Nanobody variants against a putative stabilisation protein

The target was a putative stabilisation protein from the Rhizobium/Agrobacterium group.

Target sequence: MKLRYTTRALREIDEAISYIGNHSPQGADNVAVRIREALTFLREQPFAGSVTSRKNTRRFFLKPYPYTVYYRVGAGEIIIQRFRHTSRKS

Starting nanobody, numbered sequentially along the chain: QVQLQESGGGLVQAGGSLRLSCTTSGRISFFDYISWFRQAPGEEREFVGAIKLSSGSTDYADSVKGRFTISRDNAKNTFYLQMNSLKTEDTAVYYCAALLLGDRRDASDYNYWGQGTQVTVSS

This is the structural model for those sequences.
Amino acid sequence: MKLRYTTRALREIDEAISYIGNHSPQGADNVAVRIREALTFLREQPFAGSVTSRKNTRRFFLKPYPYTVYYRVGAGEIIIQRFRHTSRKS
Amino acid sequence: QVQLQESGGGLVQAGGSLRLSCTTSGRISFFDYISWFRQAPGEEREFVGAIKLSSGSTDYADSVKGRFTISRDNAKNTFYLQMNSLKTEDTAVYYCAALLLGDRRDASDYNYWGQGTQVTVSS
Repeated sequence: MKLRYTTRALREIDEAISYIGNHSPQGADNVAVRIREALTFLREQPFAGSVTSRKNTRRFFLKPYPYTVYYRVGAGEIIIQRFRHTSRKS
Repeated sequence: QVQLQESGGGLVQAGGSLRLSCTTSGRISFFDYISWFRQAPGEEREFVGAIKLSSGSTDYADSVKGRFTISRDNAKNTFYLQMNSLKTEDTAVYYCAALLLGDRRDASDYNYWGQGTQVTVSS
């Protein structure tokens, strides 16, 4: 499958990596590797993410990191829509 | 934010050499490749070469193999394209680009682009 990104998704990934890198350069590198692994996996298994309330929109948790990938499965392609910090209960 | 900026373009005689630079800002460690493309007037962007960030391995278009070399500064902020034995058909705007994941030879897969630098090879 072809992998595509919205402008917003690319910006959110860049912001997350930059934020982590300001605190831990090695942590940023580790998260970057995990992101590429997750995207490679989703190209092979596009329906592995959880369904959401939006038609054809899924989410994939970037375990063990507190980030979630939101994506849509289209005709012959996966569109990465958002990359967001996973909310947690206090 | 990730930004790419090319420099080093100019006028050079056929058979001469030129080195282009691609200066990066922001964290580039999440990219799979940093690559060079070129575009002559009225043509589409053409793949020139790529360097895989995790390994340093390189891939080149057949038209430039043996003449062009991609290298990386130890500080990891700058990538170079060394162009030797230049020909008039090498005249183009040269772009550096960054690929998160995709086909390293397909310009449409690249996520970030520099503004380009003009290379003109005179006979």

All structures and effects described here were computed with a predictive model, and none was measured.

The first variant changed the nanobody's Phe30 to Asp in CDR1 and Asp106 to Arg in CDR3, and it ranked far lower than the starting design. Phe30 had rested against target Ile13, Asp14, Ile17 and Ala32, while Asp106 had formed a salt bridge with target Lys2. The variant could not be placed reliably. Either substitution could have been responsible, since one brought a charge to a largely hydrophobic patch and the other put like charges together. The starting design remained the template, the running best on which each variant was built.

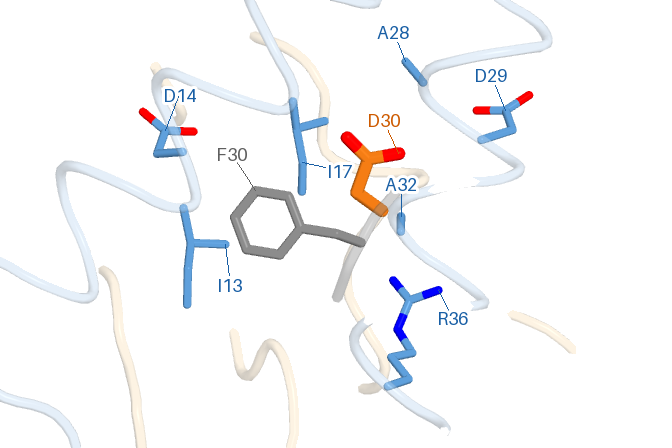
Phe30 to Asp, with the old side chain in gray, the new one in orange and target residues including Ile13, Asp14, Ile17 and Ala32 in blue. Throughout, dashed lines are the polar contacts of just the one model drawn; a bond that most other predictions lack is treated as absent in the text.

Phe31 to Tyr in CDR1 was predicted to be tolerated, with about the same ranking. Phenylalanine had only grazed target Arg36. Tyrosine, with its added hydroxyl, hydrogen bonded to target Asp14, and binder Tyr112 gained a bond to the same residue. These bonds brought no evident benefit here, and the template was unchanged.

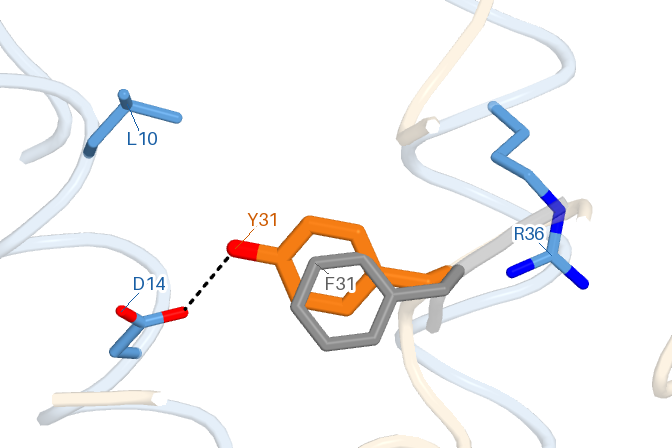
Phe31 to Tyr beside target Leu10, Asp14 and Arg36.

Leu101 to Val in CDR3 gave a better predicted binder. Leucine had lain against target Leu3 and Leu39, and valine kept both while adding target Arg36. Binder Leu100 also reached Arg36, although binder Ser29 lost its backbone hydrogen bond there. The shorter hydrophobic side chain may have let the loop settle closer to the target helix. This variant became the template.

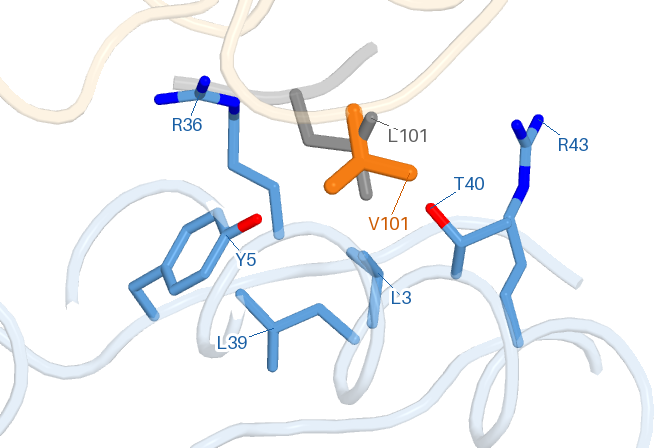
Leu101 to Val among target Leu3, Arg36 and Leu39.

Ser108 to Lys in CDR3 left the ranking about level. Serine had hydrogen bonded to target Lys2, whereas the new lysine found no consistent partner, and binder Ser29 recovered its backbone bond to target Arg36. The bond from position 108 therefore seemed dispensable. The substitution was not kept.

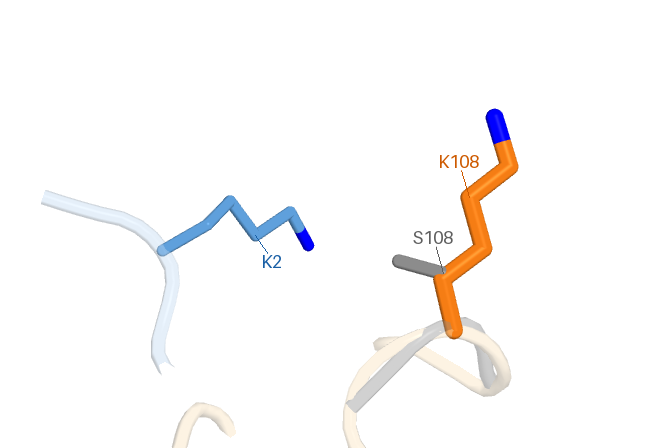
Ser108 to Lys near target Lys2, with the old binder superimposed on the new pose.

A variant combining Asp32 to Glu in CDR1 with Val101 to Phe underperformed in silico and was set aside. Glu32 made only slight contact with target Arg36, against which aspartate had packed. Phe101 retained target Leu3 and Leu39 but exchanged Arg36 for Thr40 and Arg43. The ring may have been too bulky for the fit valine achieved, though the two substitutions were not separated.

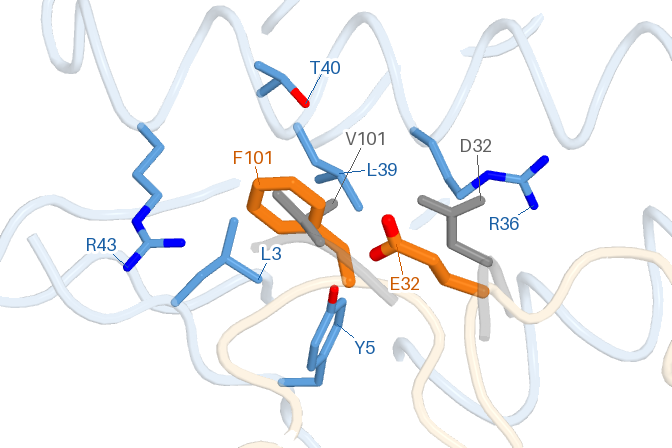
Val101 to Phe and Asp32 to Glu with target Leu3, Arg36, Leu39, Thr40 and Arg43.

Asp32 to Pro, made alone, was expected to reduce affinity. Proline still lay against target Arg36, and binder Arg27 gained a hydrogen bond to the backbone of target Pro25, so the contacts did not explain the drop. Removing a negative charge near the arginine, or constraining the CDR1 backbone, might have been the cause. The template kept Asp32.

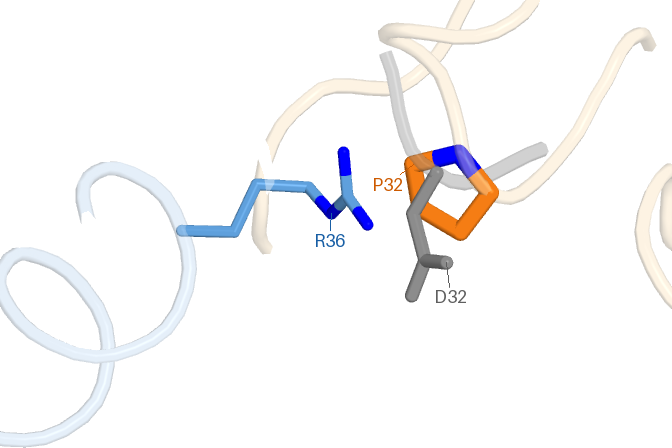
Asp32 to Pro next to target Arg36.

Pairing Asp32 to Glu with Gly102 to Asp in CDR3 produced a poorer predicted binder, which was not retained. Glycine had scarcely met target Arg43, while Asp102 formed a salt bridge with it and hydrogen bonded to the backbone of target Leu3. At target Arg36, however, Glu32 made only a glancing contact and binder Leu100 lost its packing, although the backbone bond from binder Ser29 returned. Looser packing there, or the loss of glycine's flexibility, may have outweighed the new polar contacts.

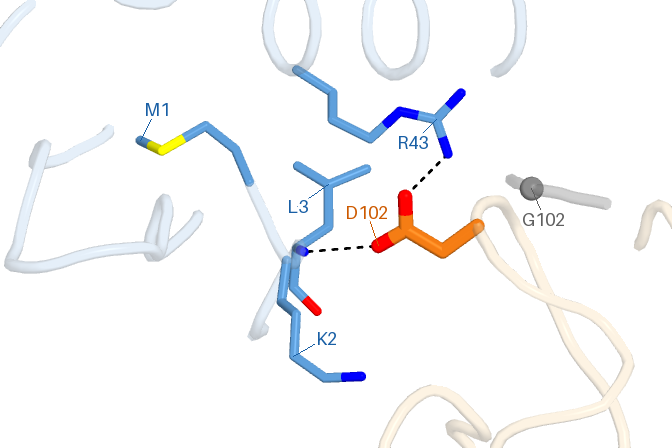
Gly102 to Asp with target Lys2, Leu3 and Arg43.

Val101 to Ser together with Asn111 to Glu, both in CDR3, ranked lower. Ser101 stayed against target Leu39 and hydrogen bonded to Thr40, but gave up valine's contacts with Leu3 and Arg36. Binder Leu100 also left target Arg36. Glu111 packed against target Tyr5 and Leu10, where asparagine had only brushed Tyr5. Lost hydrophobic packing at position 101 was a plausible cause, though not an isolated one, and the template stood.

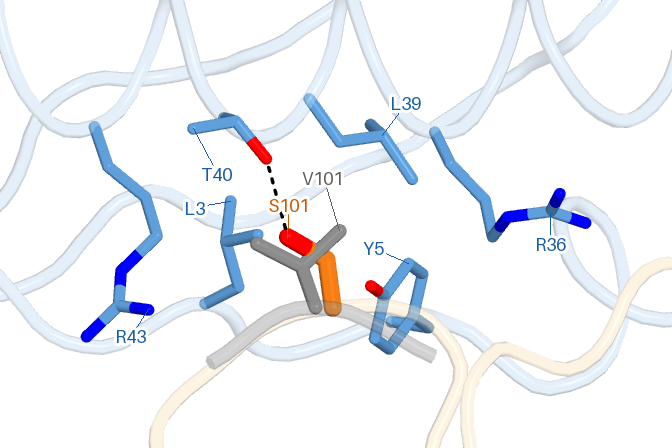
Val101 to Ser among target Leu3, Arg36, Leu39 and Thr40.

With Phe30 to Val in CDR1 and Leu53 to Trp in CDR2, the next variant outperformed the template in silico. Val30 preserved phenylalanine's packing against target Ile17 and Ala32 and its backbone bond to Arg36. Neither leucine nor tryptophan at position 53 engaged the target consistently. At target Arg36, binder Ser29 regained its backbone bond and binder Leu100 lost contact. These small changes offered no clear explanation, and neither substitution could be credited alone. Both entered the template.

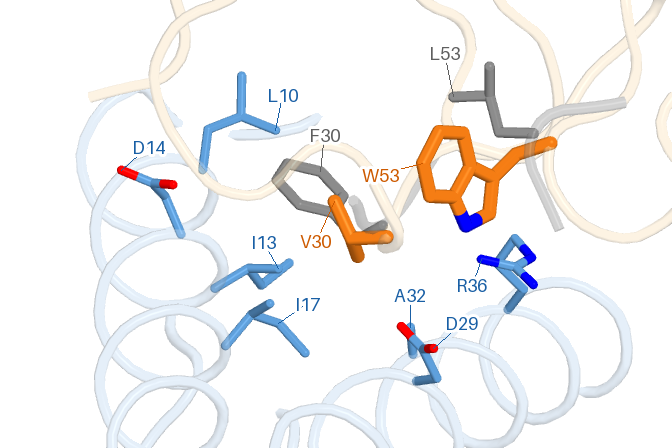
Phe30 to Val and Leu53 to Trp, shown with target Ile13, Ile17, Ala32 and Arg36.

Leu100 to Tyr with Gly102 to Glu, both in CDR3, was predicted to be severely damaging. Leu100 had sat against target Tyr5 and Leu39, and Gly102 had lightly touched target Arg43. No dependable pose emerged, so the new contacts were unknown. Two larger, more polar side chains may have crowded this part of the loop. Neither was carried forward.

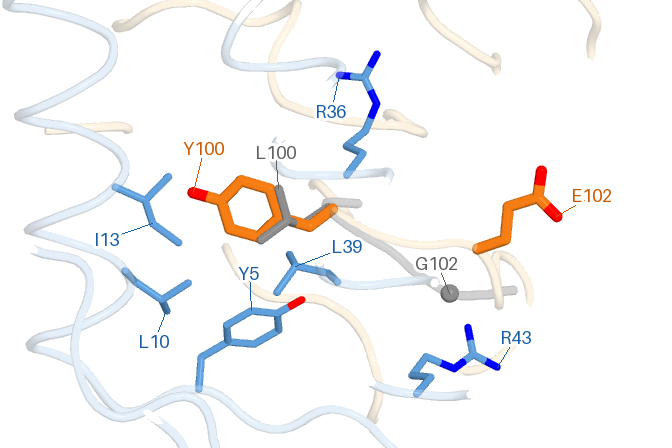
Leu100 to Tyr and Gly102 to Glu with target Tyr5, Leu39 and Arg43.

Leu100 to Glu plus Ser108 to Glu ranked far lower and was also dropped. In the template, Leu100 met target Tyr5 and Leu39 and Ser108 bonded to target Lys2, but the variant's placement was too uncertain to compare. Since position 108 had accepted lysine, a charge at the hydrophobic Leu100 site seemed the likelier problem, although glutamate at 108 was not tested alone.

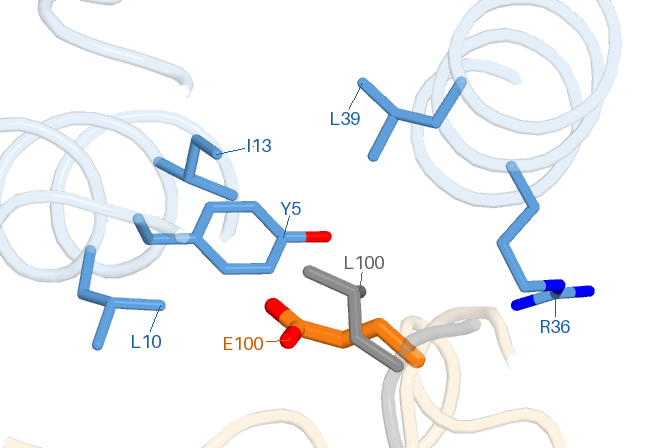
Leu100 to Glu with target Tyr5, Leu10, Ile13 and Leu39.

Changing Phe31 to Arg and Leu100 to Val gave a poorer predicted binder. Arg31 replaced a marginal contact with target Arg36 by a salt bridge to Asp14. Val100 made a backbone hydrogen bond to target Arg36 but lacked leucine's packing against Tyr5 and Leu39. The whole binder shifted, pulling its Arg27 off target Ile17 and its Val101 off target Leu3. Valine may have been too short to anchor position 100, or the new salt bridge may have favored a different orientation. The template was unchanged.

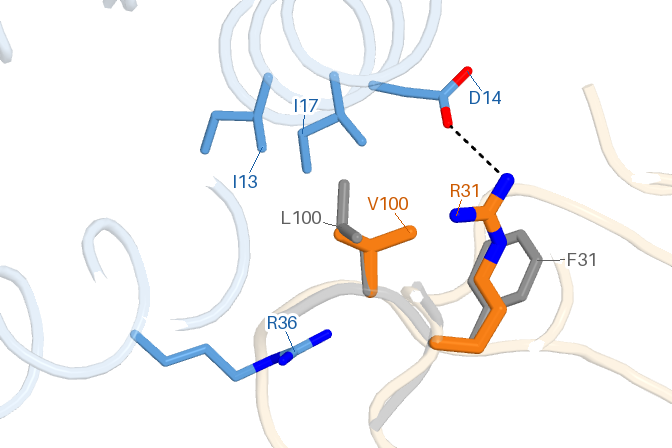
Leu100 to Val and Phe31 to Arg near target Asp14, Ile17 and Arg36, with the old binder superimposed on the new pose.

Phe31 to Tyr combined with Asp32 to Glu ranked far higher and became the template. Where phenylalanine had only skimmed target Arg36, Tyr31 both hydrogen bonded to and packed against target Asp14. Glu32 maintained aspartate's contact with target Arg36. Elsewhere in the binder, framework Val2 gained a backbone bond to target Asp14, Leu100 reached target Arg36 and Val101 reached target Thr40, while Ser29 lost its bond to target Asp29. Tyr31 alone had been neutral in the starting design, and Glu32 had appeared in two lower-ranking pairs, so the gain probably depended on the combination or on the substitutions already in place.

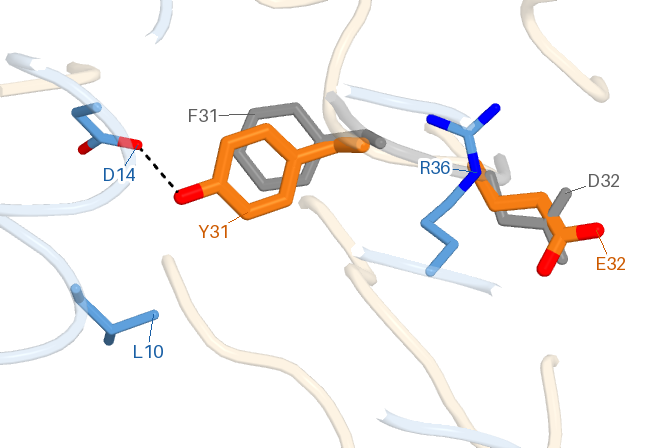
Phe31 to Tyr and Asp32 to Glu beside target Leu10, Asp14 and Arg36.

Asp106 to Glu made essentially no difference to the ranking and was not adopted. Aspartate's salt bridge with target Lys2 disappeared, and the longer glutamate made no lasting contact. Binder Ser29 regained its bond to target Asp29, while binder Val101 left target Thr40. This particular salt bridge apparently contributed little, perhaps because binder Asp109 also paired with Lys2.

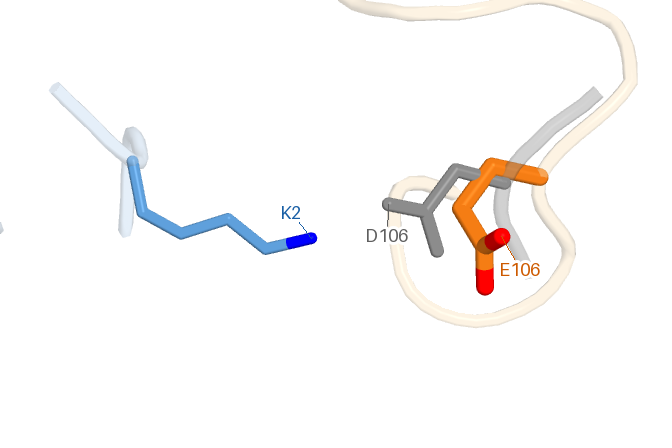
Asp106 to Glu near target Lys2.

Ser29 to Trp with Tyr31 to Lys, both in CDR1, was expected to reduce affinity sharply. Trp29 traded serine's backbone bond to target Arg36 for packing and a hydrogen bond at target Asp29. Lys31 formed a salt bridge with target Asp14 in place of tyrosine's hydrogen bond and packing. Binder Glu32 and Leu100 both lost target Arg36, which suggested that the new contacts could not make up for a loosened center of the interface. Neither substitution was kept.

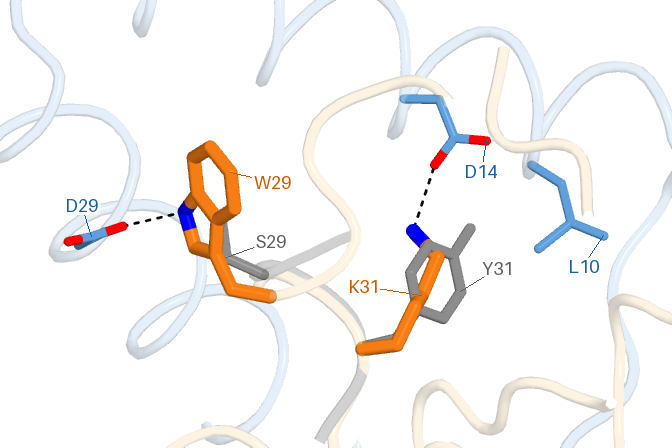
Ser29 to Trp and Tyr31 to Lys with target Leu10, Asp14 and Asp29.

The variant carrying Arg27 to Tyr in CDR1 and Asn111 to Trp in CDR3 underperformed heavily in silico. Tyr27 kept target Ile17 and Gly21 and added Pro25 and Ala28, but lost arginine's hydrogen bond to the Gly21 backbone. Trp111 lay against target Arg4 and Tyr5, whereas asparagine had met Tyr5 and Leu10. Binder Tyr31, Leu100 and Val101 each lost some packing too. Bulky rings at these flanking positions may have disturbed the fit between them, and the template stayed as it was.

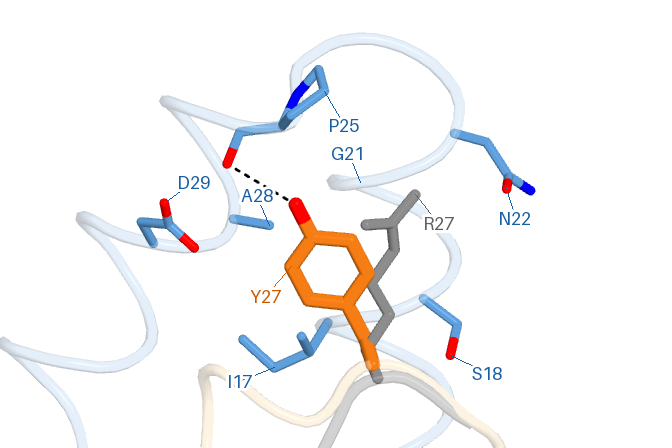
Arg27 to Tyr among target Ile17, Gly21, Pro25 and Ala28.

Glu32 to Ala on its own ranked lower and was not retained. Alanine still touched target Arg36, but the pose moved. Binder Arg27 went from target Ile17 and Gly21 to Pro25 and Asp29, and binder Val2 lost its bond to target Asp14. Together with the proline result, this suggested that an acidic side chain near Arg36 helped hold the binder in register.

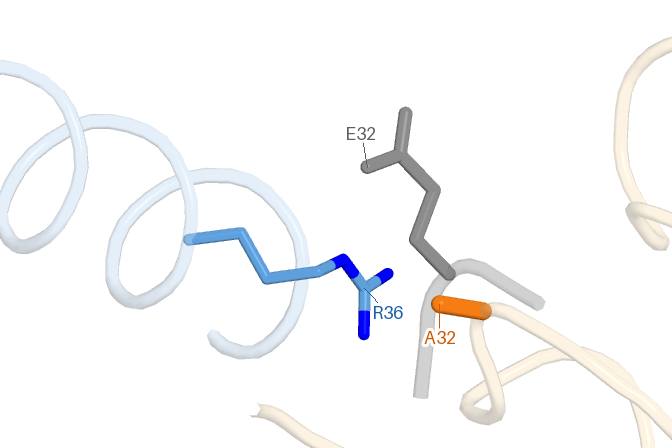
Glu32 to Ala next to target Arg36.

Glu32 to Asp with Trp53 to Arg was predicted to be tolerated, ranking about level with the template without replacing it. Aspartate lay against target Arg36 as glutamate had, and position 53 again had no stable partner. Binder Val30 gained target Ile13 and Ile35, while binder Leu100 and Val101 lost target Arg36 and Thr40, respectively. Unless the two substitutions offset each other, either acid served at position 32 and tryptophan was not essential at 53.

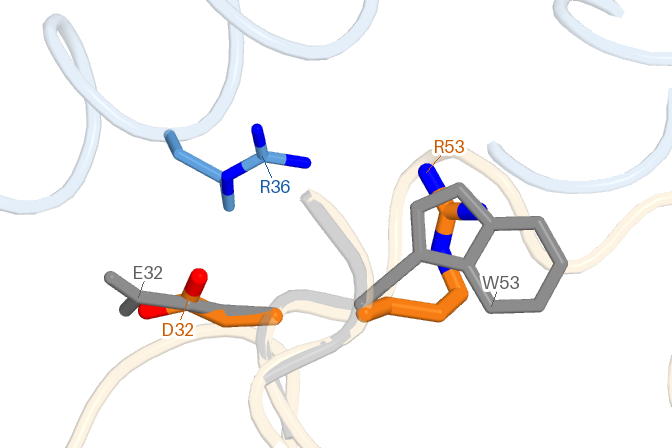
Glu32 to Asp and Trp53 to Arg, shown with target Arg36.

The best design overall carried Phe30 to Val, Phe31 to Tyr, Asp32 to Glu, Leu53 to Trp and Leu101 to Val. It was a far better predicted binder than the starting nanobody, and its interface was modelled with confidence.

Its sequence: QVQLQESGGGLVQAGGSLRLSCTTSGRISVYEYISWFRQAPGEEREFVGAIKWSSGSTDYADSVKGRFTISRDNAKNTFYLQMNSLKTEDTAVYYCAALLVGDRRDASDYNYWGQGTQVTVSS

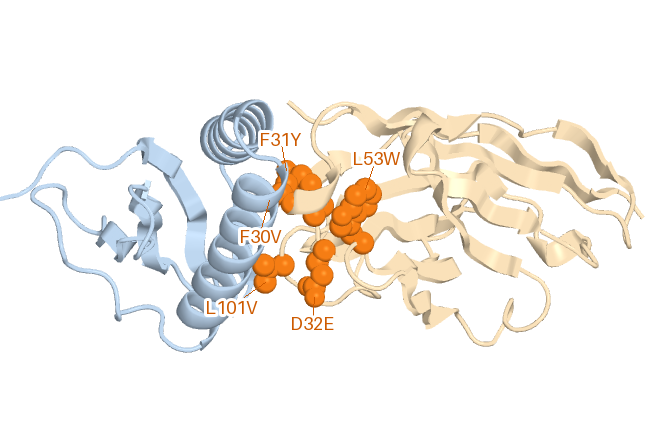
The whole final complex, with the target in pale blue, the binder in pale orange and side chains that differ from the start as orange spheres.

Taken together, the predictions favored a binder that covered two hydrophobic areas of the target and surrounded its Arg36. In CDR3, that meant leucine at 100 against target Tyr5 and Leu39, and a compact valine at 101 against target Leu3, Arg36 and Leu39. In CDR1, they favored a hydrophobic residue at 30 against target Ile17 and Ala32, tyrosine at 31 bonded to target Asp14, and either acid at 32 beside target Arg36. The best model also kept binder Arg27, Ser29 and Asn111. Binder position 53 appeared permissive, and the contact with target Lys2 from either 106 or 108 could be lost at little predicted cost.

The predictions disfavored proline or alanine at binder position 32. With less certainty, because the substitutions came in pairs, they also disfavored a negative charge at 30, replacing Leu100 or Gly102, a polar or aromatic residue at 101, a basic one at 31, arginine at 106, and large aromatics at 27, 29 or 111. Variants that gained a salt bridge while giving up existing packing consistently ranked lower.